A nanobody against a Lachnospiraceae nucleotidyltransferase domain protein

The nanobody covers a surface in the C-terminal part of its target, a nucleotidyltransferase domain protein from Lachnospiraceae. Here a strand and short helices, with a loop between the helices, present aromatic and aliphatic side chains among polar ones. All structures and binding outcomes below are computed, not measured.

Target sequence: MAKNKKDIEEKNSVPVTIKMLLDQYTEILRKIYGSHLKTVILYGSYARGDYKADSDIDIMILLDLSDIDIKQYRHELSEETFDFNMDHDLDIKPIAKSQQHFQNWVDVYPFYANVKREGVKLFDAV

Starting nanobody sequence: QVQLQESGGGLVQAGGSLRVSCAASGRTFAILAMAWFRQAPGKEREFLAAMLKDGTTYYGDSVRGRFTISRDYAKNSVDLQLDGLRPEDTAVYYCAALVGEGDDDIEDILAYWGQGTQVTVSS

Here is the predicted structure of the unmutated complex.
């Protein structure tokens, strides 16, 4: 019988192959954004460990750009993400936001607070 | 579109009080949260207080217990009561709103900012 909550509520860890692919995806993001790329955060079910086979892979991308300037990259991000998803049979769902915007609201807006609390950093510029 | 207008700033002696107000207009139904920030010359913008659409409030550590955020339904404003003011509280006080833009997409959450109101605390 279960001896503690860990035994009862065991969750999946991120598979090594998925982690390797997310590292490759992060390098694509570094190519797209260059020095503007500050943080890449895995959140949602993959970060919590309760993902299923058909779960999205949720990625927050924090940039030292304004949200207006970030829109200039929207097509390139979308095209590169689509190609990567097709090549690797993944469903990465990226969201790109200004780092300053996220910092301003992270302790207030529940969605951003959840990303901070549960998120796993895949990349963090010093 | 959301437009924000701050009012109520001014000059006050140390230990005094002020009430700053933020009136919102435009697509106010889309506002998810309203917040107050301040910025002194040469310093980074500082979070002070916020109120979510459901009335939940948050406070920055430096002002907890001294500042109170509230909603004035008669004026359709979000106010910040500034008590126990110190010279270090001298800054431009900004109202901000977090707004859901577009249809059902999280990436369309944007912040709108007022022009700010000056609060000056003399010793």
């Amino acid at each position: 019988m279960a001896k503690n909550k860990k035994d009862i509520e065991e969750k999946n860890s991120v598979p090594v192959t998925i982690k390797m692919l997310l590292d490759q995806y992060t390098e694509i993001l570094r190519k797209i954004y260059g020095s503007h790329l500050k943080t890449v955060i895995l959140y949602g079910s993959y970060a919590r460990g309760d993902y299923k086979a058909d779960s999205d892979i949720d990625i927050m991308i924090l940039l030292d750009l304004s949200d207006i300037d970030i829109k200039q990259y929207r097509h390139e991000l979308s095209e590169e993400t689509f190609d990567f998803n097709m090549d690797h049979d993944l469903d990465i769902k990226p969201i790109a936001k200004s780092q300053q915007h996220f910092q301003n609201w992270v302790d207030v807006y529940p969605f951003y607070a959840n990303v901070k609390r549960e998120g796993v950093k895949l990349f963090d510029a010093v | 579109q959301v437009q924000l207008q701050e009012s109520g700033g001014g000059l006050v002696q140390a230990g005094g009080s002020l009430r700053v107000s933020c009136a919102a207009s435009g697509r106010t139904f889309a506002i998810l949260a309203m917040a107050w920030f301040r910025q002194a010359p040469g310093k980074e913008r500082e979070f002070l207080a916020a109120m979510l659409k459901d009335g939940t409030t948050y406070y920055g550590d430096s002002v907890r217990g001294r500042f109170t955020i509230s909603r004035d339904y008669a004026k359709n404003s979000v106010d910040l009561q500034l008590d126990g003011l110190r010279p270090e509280d001298t800054a431009v006080y900004y109202c901000a709103a977090l707004v859901g833009e577009g249809d059902d997409d999280i990436e369309d959450i944007l912040a709108y900012w007022g022009q700010g109101t000056q609060v000056t605390v003399s010793s």

Numbering runs sequentially along each chain and follows no antibody scheme. At the start, binder A35, A96, L98 and A111 surround target W105, while binder F47, A50, L52 and Y58 gather around target V108. Binder L32, L98 and I109 rest against target Y109, and CDR3 also reaches target I95, K97 and F111. Every swap is made in the binder, and each variant is built from and compared with the running best.

1. Swapping I to P at position 106 and I to V at position 109, both in CDR3, is predicted to make the binder stickier toward the target. Binder P106 keeps contact with target F111 but leaves I95. Binder V109 preserves both the packing against target Y109 and the backbone hydrogen bond to K97, and binder E107 gains a backbone bond to K97. Proline may steady the loop, though neither swap is isolated. Both are carried forward.

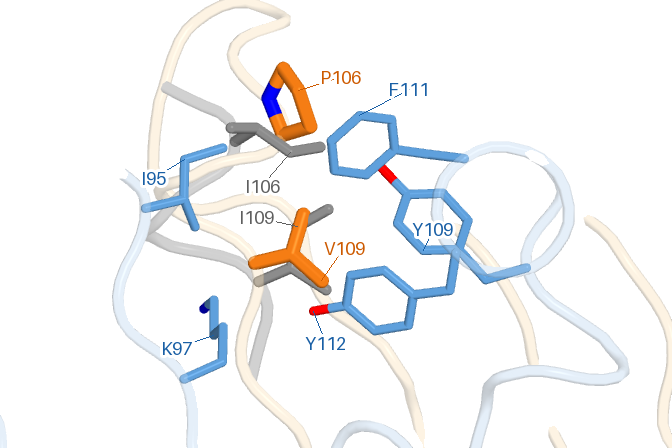
The swaps I106P and I109V near target I95, K97, Y109 and F111, with old side chains gray, new ones orange and target residues blue. Dashes in these pictures mark polar contacts in a single prediction; the description keeps to bonds found in a majority of the models.

2. Here L to M at position 98 in CDR3 is examined, and predicted binding is diminished. Methionine touches target W105 and Y109 just as leucine does, so the contacts do not explain the loss. Branched, less flexible leucine may fit these rings better, and it stays.

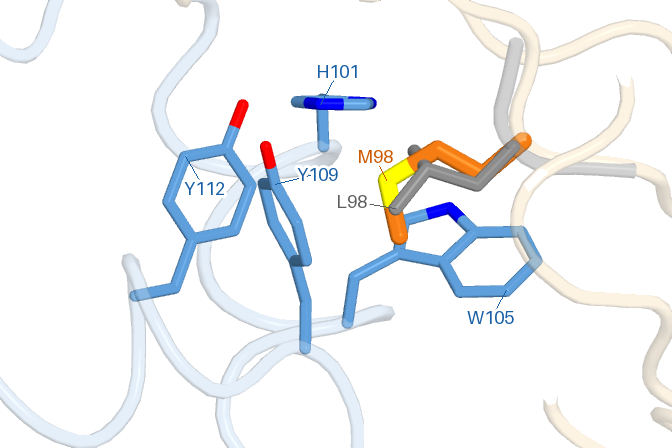
The swap L98M with target H101, W105, Y109 and Y112.

3. After L to Y at position 98 and L to E at position 110 in CDR3, the binder is expected to hold on far more loosely than the running best. No reliable pose emerges, and both swaps are dropped. Tyrosine may crowd target W105 and Y109, while glutamate would put a negative charge where binder L110 lies against the acidic target D67.

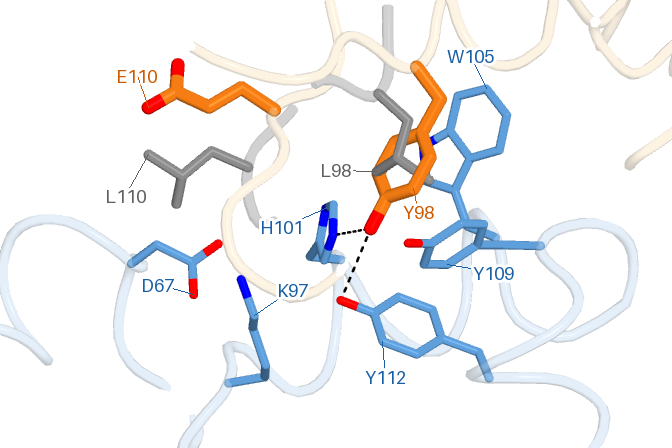
The swaps L98Y and L110E with target D67, K97, W105 and Y109.

4. It would seem that L to F at position 98 with L to H at position 110 leaves predicted affinity much lower. Binder F98 keeps target W105 and Y109 and adds H101, but binder L32 loses target Y109. Binder H110 gives up target D67 and finds no stable partner. Either change could be responsible, and neither is kept.

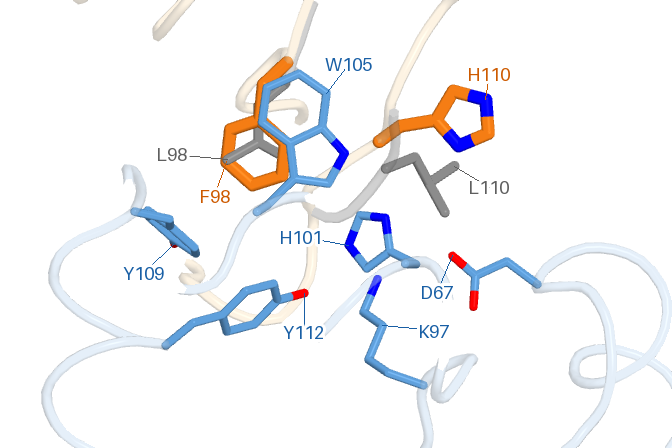
The swaps L98F and L110H with target D67, H101, W105 and Y109.

5. Swapping A to Y at position 97 in CDR3 and L to F at position 98 renders the binder far less sticky in the prediction. Binder A97 only grazes target W105, whereas L98 sits against W105 and Y109. With rings at both positions, the binder cannot be placed with confidence, perhaps because their bulk distorts the base of the loop. The running best stands.

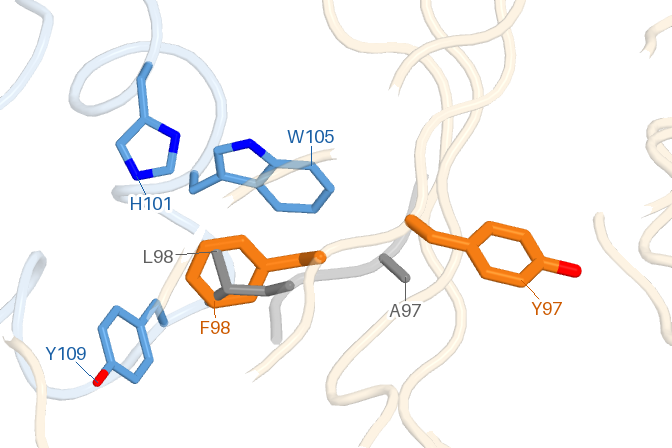
The swaps A97Y and L98F with target H101, W105 and Y109.

6. This variant combines G to L at position 100 and A to S at position 111, both in CDR3, and computed binding is enhanced. Binder position 100 makes no lasting target contact before or after. At position 111, alanine's packing against target W105 gives way to serine's hydrogen bonds with H101 and W105. The small hydroxyl is a plausible cause, although L100 could act through loop shape. Both swaps join the running best.

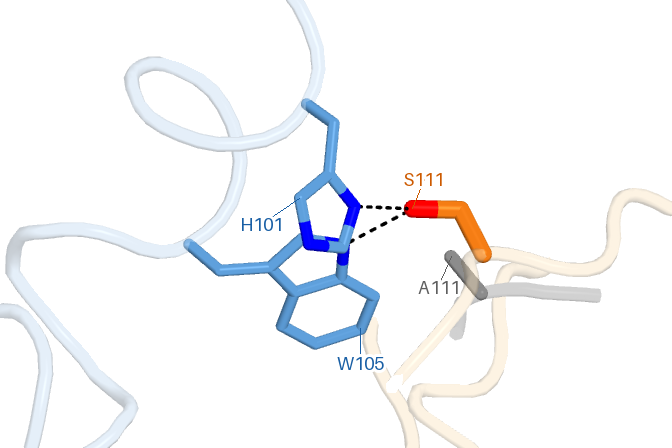
The swap A111S with target H101 and W105.

7. With A to M at position 50 in CDR2 and E to F at position 107 in CDR3, the modelled grip is much looser. Binder M50 reaches target W105 as well as V108, while F107 keeps target F111 but loses I95. Binder F37 and S111 gain packing on target W105, yet binder L52 and Y58 lose target V108, and L32 loses target Y109. The added bulk may shift the binder off its seat. Both swaps are discarded.

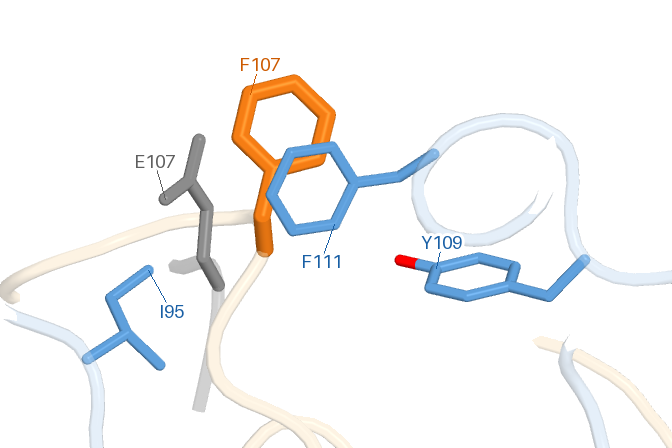
The swap E107F with target I95, Y109 and F111.

8. Changing L to R at position 32 in CDR1 and L to S at position 98 appears to leave predicted affinity far lower. Both leucines lie against target Y109, and L98 also meets W105. Their charged and polar replacements yield no dependable pose, plausibly because these rings lose their nonpolar cover. The leucines are retained.

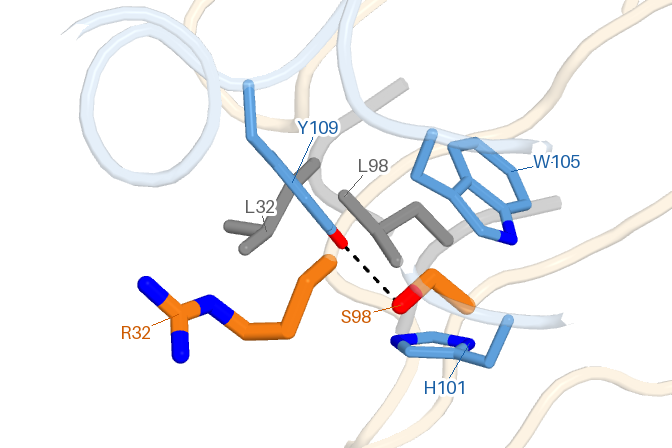
The swaps L32R and L98S with target H101, W105 and Y109.

9. Together, L to M at position 98 and L to A at position 110 are predicted to make the binder much less sticky. Binder M98 adds target H101 to W105 and Y109, while A110 merely brushes target D67, K97 and H101. The loss exceeds that with methionine alone in variant 2, hinting that leucine's bulk at 110 matters, although the running best has since changed. Neither swap is kept.

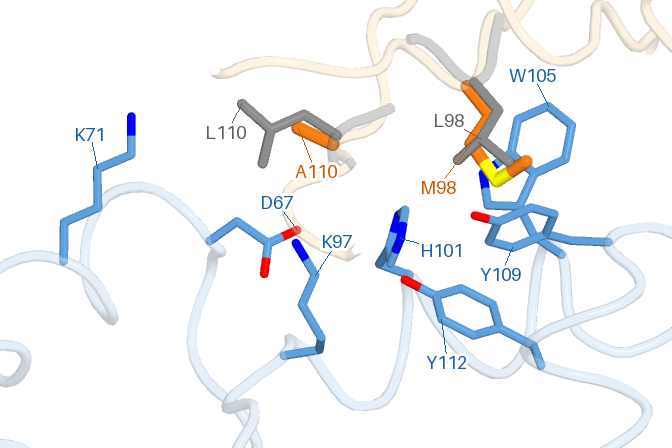
The swaps L98M and L110A with target D67, K97, H101, W105 and Y109.

10. Here L to G at position 52 in CDR2 accompanies V to F at position 109, and expected binding is greatly diminished. Glycine gives up leucine's contact with target V108, while binder F109 keeps valine's contacts with target K97 and Y109. Binder Y58 gains a hydrogen bond to the backbone of target V108, and P106 gains packing on target I95 and a backbone bond to K97. These gains may not repay the lost leucine, or phenylalanine may be too large. Both swaps are set aside.

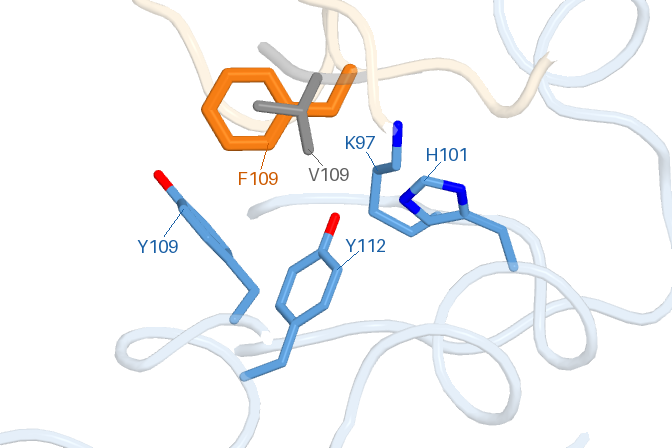
The swap V109F with target K97, H101, Y109 and Y112.

11. After V to T at position 109, the binder is predicted to hold on more loosely than the running best. Threonine keeps the backbone bond to target K97 and the packing on target Y109, and adds hydrogen bonds to H101 and Y112. Since the side chains are similar in shape, shedding water from the hydroxyl may cost more than those bonds return. Valine stays.

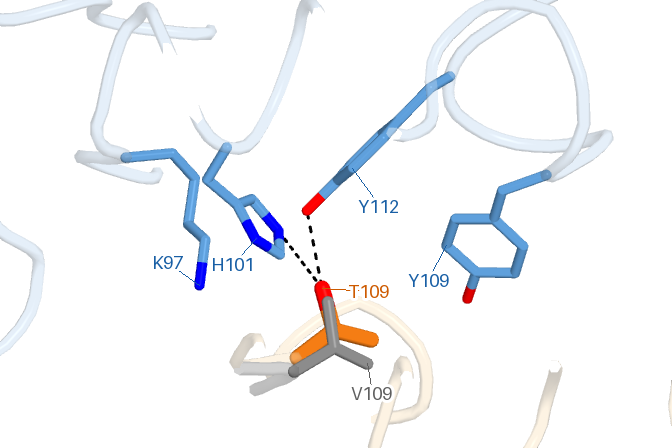
The swap V109T with target K97, H101, Y109 and Y112.

12. It would seem that L to R at position 110 with S to N at position 111 leaves computed affinity much lower. Arginine could in principle pair with target D67, but it loses leucine's contact and settles on no partner. Binder N111 bonds to and presses against target W105 but lacks serine's bond to H101. The running best is unchanged.

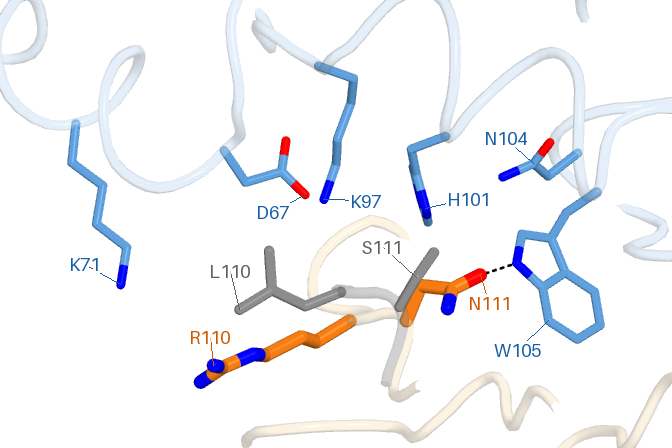
The swaps L110R and S111N with target D67, K97, H101 and W105.

13. Swapping S to I at position 111 renders the binder far less sticky in the prediction, with no credible pose. Isoleucine cannot reproduce serine's hydrogen bonds to target H101 and W105. Since alanine also lacks them and is accommodated, bulk is probably the greater problem. Serine remains.

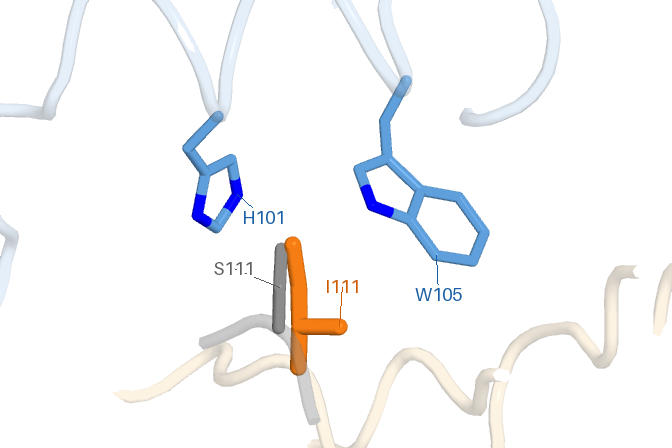
The swap S111I with target H101 and W105.

14. Here S to N at position 111 is examined alone, and predicted binding is sharply diminished. Asparagine keeps a hydrogen bond to target W105 and packs against W105 and H101, as binder L98 also comes to touch H101, but the bond to H101 is gone. The site seems to need smallness as well as polarity. This swap, which is dropped, could by itself account for the loss in variant 12.

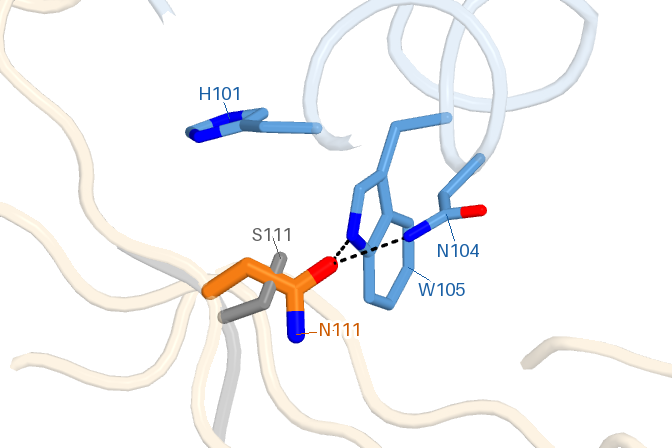
The swap S111N with target H101, N104 and W105.

15. After L to V at position 98 and V to L at position 109, the binder is expected to hold on far more loosely. Binder V98 still meets target W105 but falls short of Y109. Binder L109 keeps valine's contacts and adds target Y112, while binder P106 gains target I95 and E107 forms a backbone bond to target R74. Extra bulk at 109 seems no substitute for reach at 98, and neither swap is kept.

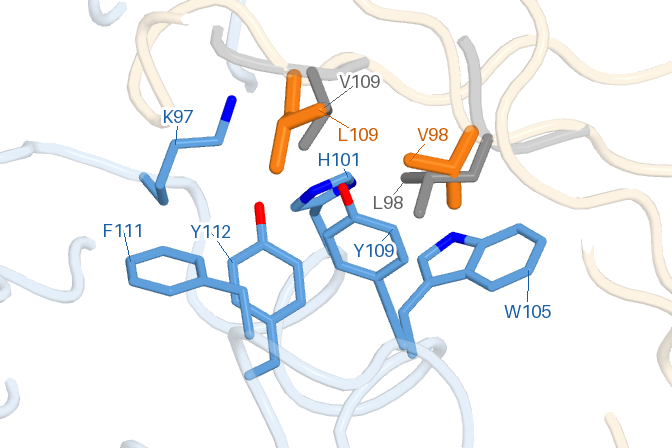
The swaps L98V and V109L with target K97, W105, Y109 and Y112.

16. It would seem that E to G at position 107 leaves predicted affinity higher. Glutamate lies against target I95 and F111, whereas glycine gives up that packing and makes a backbone hydrogen bond to target K97. Removing a charge from beside nonpolar residues may help, as may glycine's freedom to turn the backbone. The swap enters the running best.

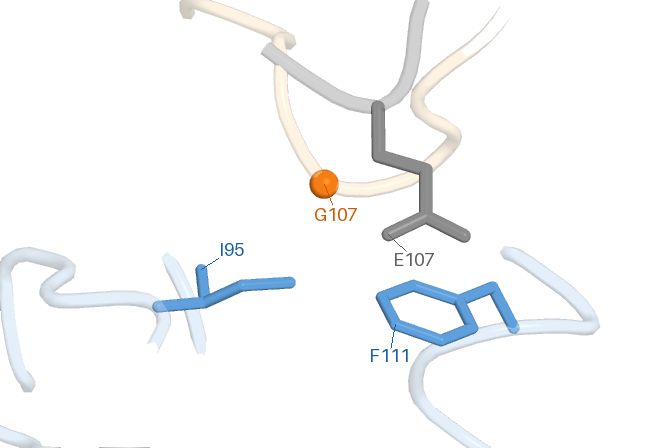
The swap E107G with target I95 and F111.

17. Swapping L to M at position 98 and G to D at position 107 makes the modelled binder much less sticky. Binder M98 again adds target H101, and the backbone bond at binder 107 moves from target K97 to R74. Binder W113 gains target N104, but binder P106 loses its backbone bond to target Y109 and V109 loses its packing there. Aspartate may reshape the loop, though methionine is already unfavorable alone. Both are dropped.

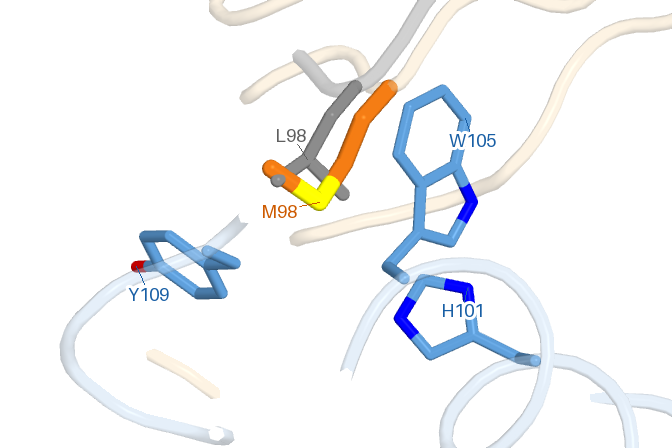
The swap L98M with target H101, W105 and Y109.

The best design overall is variant 16, which carries binder L100, P106, G107, V109 and S111. Its interface is modelled with confidence, and it is predicted to bind far better than the starting nanobody.

Final nanobody sequence: QVQLQESGGGLVQAGGSLRVSCAASGRTFAILAMAWFRQAPGKEREFLAAMLKDGTTYYGDSVRGRFTISRDYAKNSVDLQLDGLRPEDTAVYYCAALVLEGDDDPGDVLSYWGQGTQVTVSS

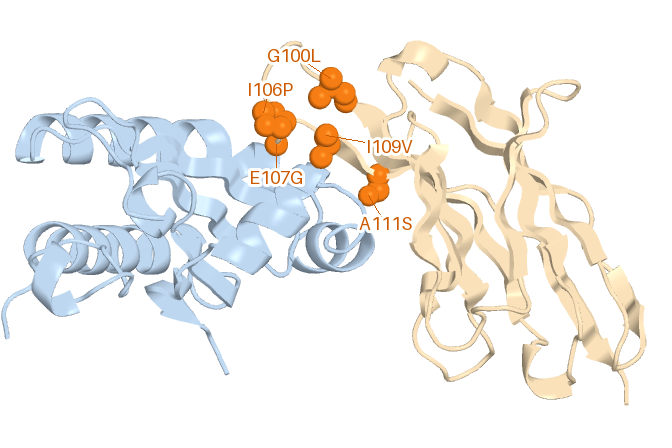
The whole final complex, with the target pale blue, the binder pale orange and side chains that differ from the start as orange spheres.

The predictions favor a binder that covers target W105, V108 and Y109 with closely fitting, mostly nonpolar side chains. Alanines at binder positions 33, 35 and 96 accommodate target W105, and leucine at 98 spans W105 and Y109, aided at Y109 by binder L32. Binder F47, A50, L52 and Y58 enclose target V108. Along CDR3, the favored residues are proline at 106 against target F111, glycine at 107 and valine at 109 with backbone bonds to target K97, leucine at 110 against target D67, and serine at 111 bonding to target H101 and W105.

Single swaps argue against methionine at binder position 98, threonine at 109, glutamate at 107, and the larger isoleucine or asparagine at 111. Combined swaps argue less directly against other replacements for leucine at 32, 52, 98 and 110, and against added bulk at 50, 97 and 109. Extra contacts often accompany weaker predicted binding, so on this surface the predictions favor a close fit and an intact backbone pairing with target K97 over simply touching more of the target.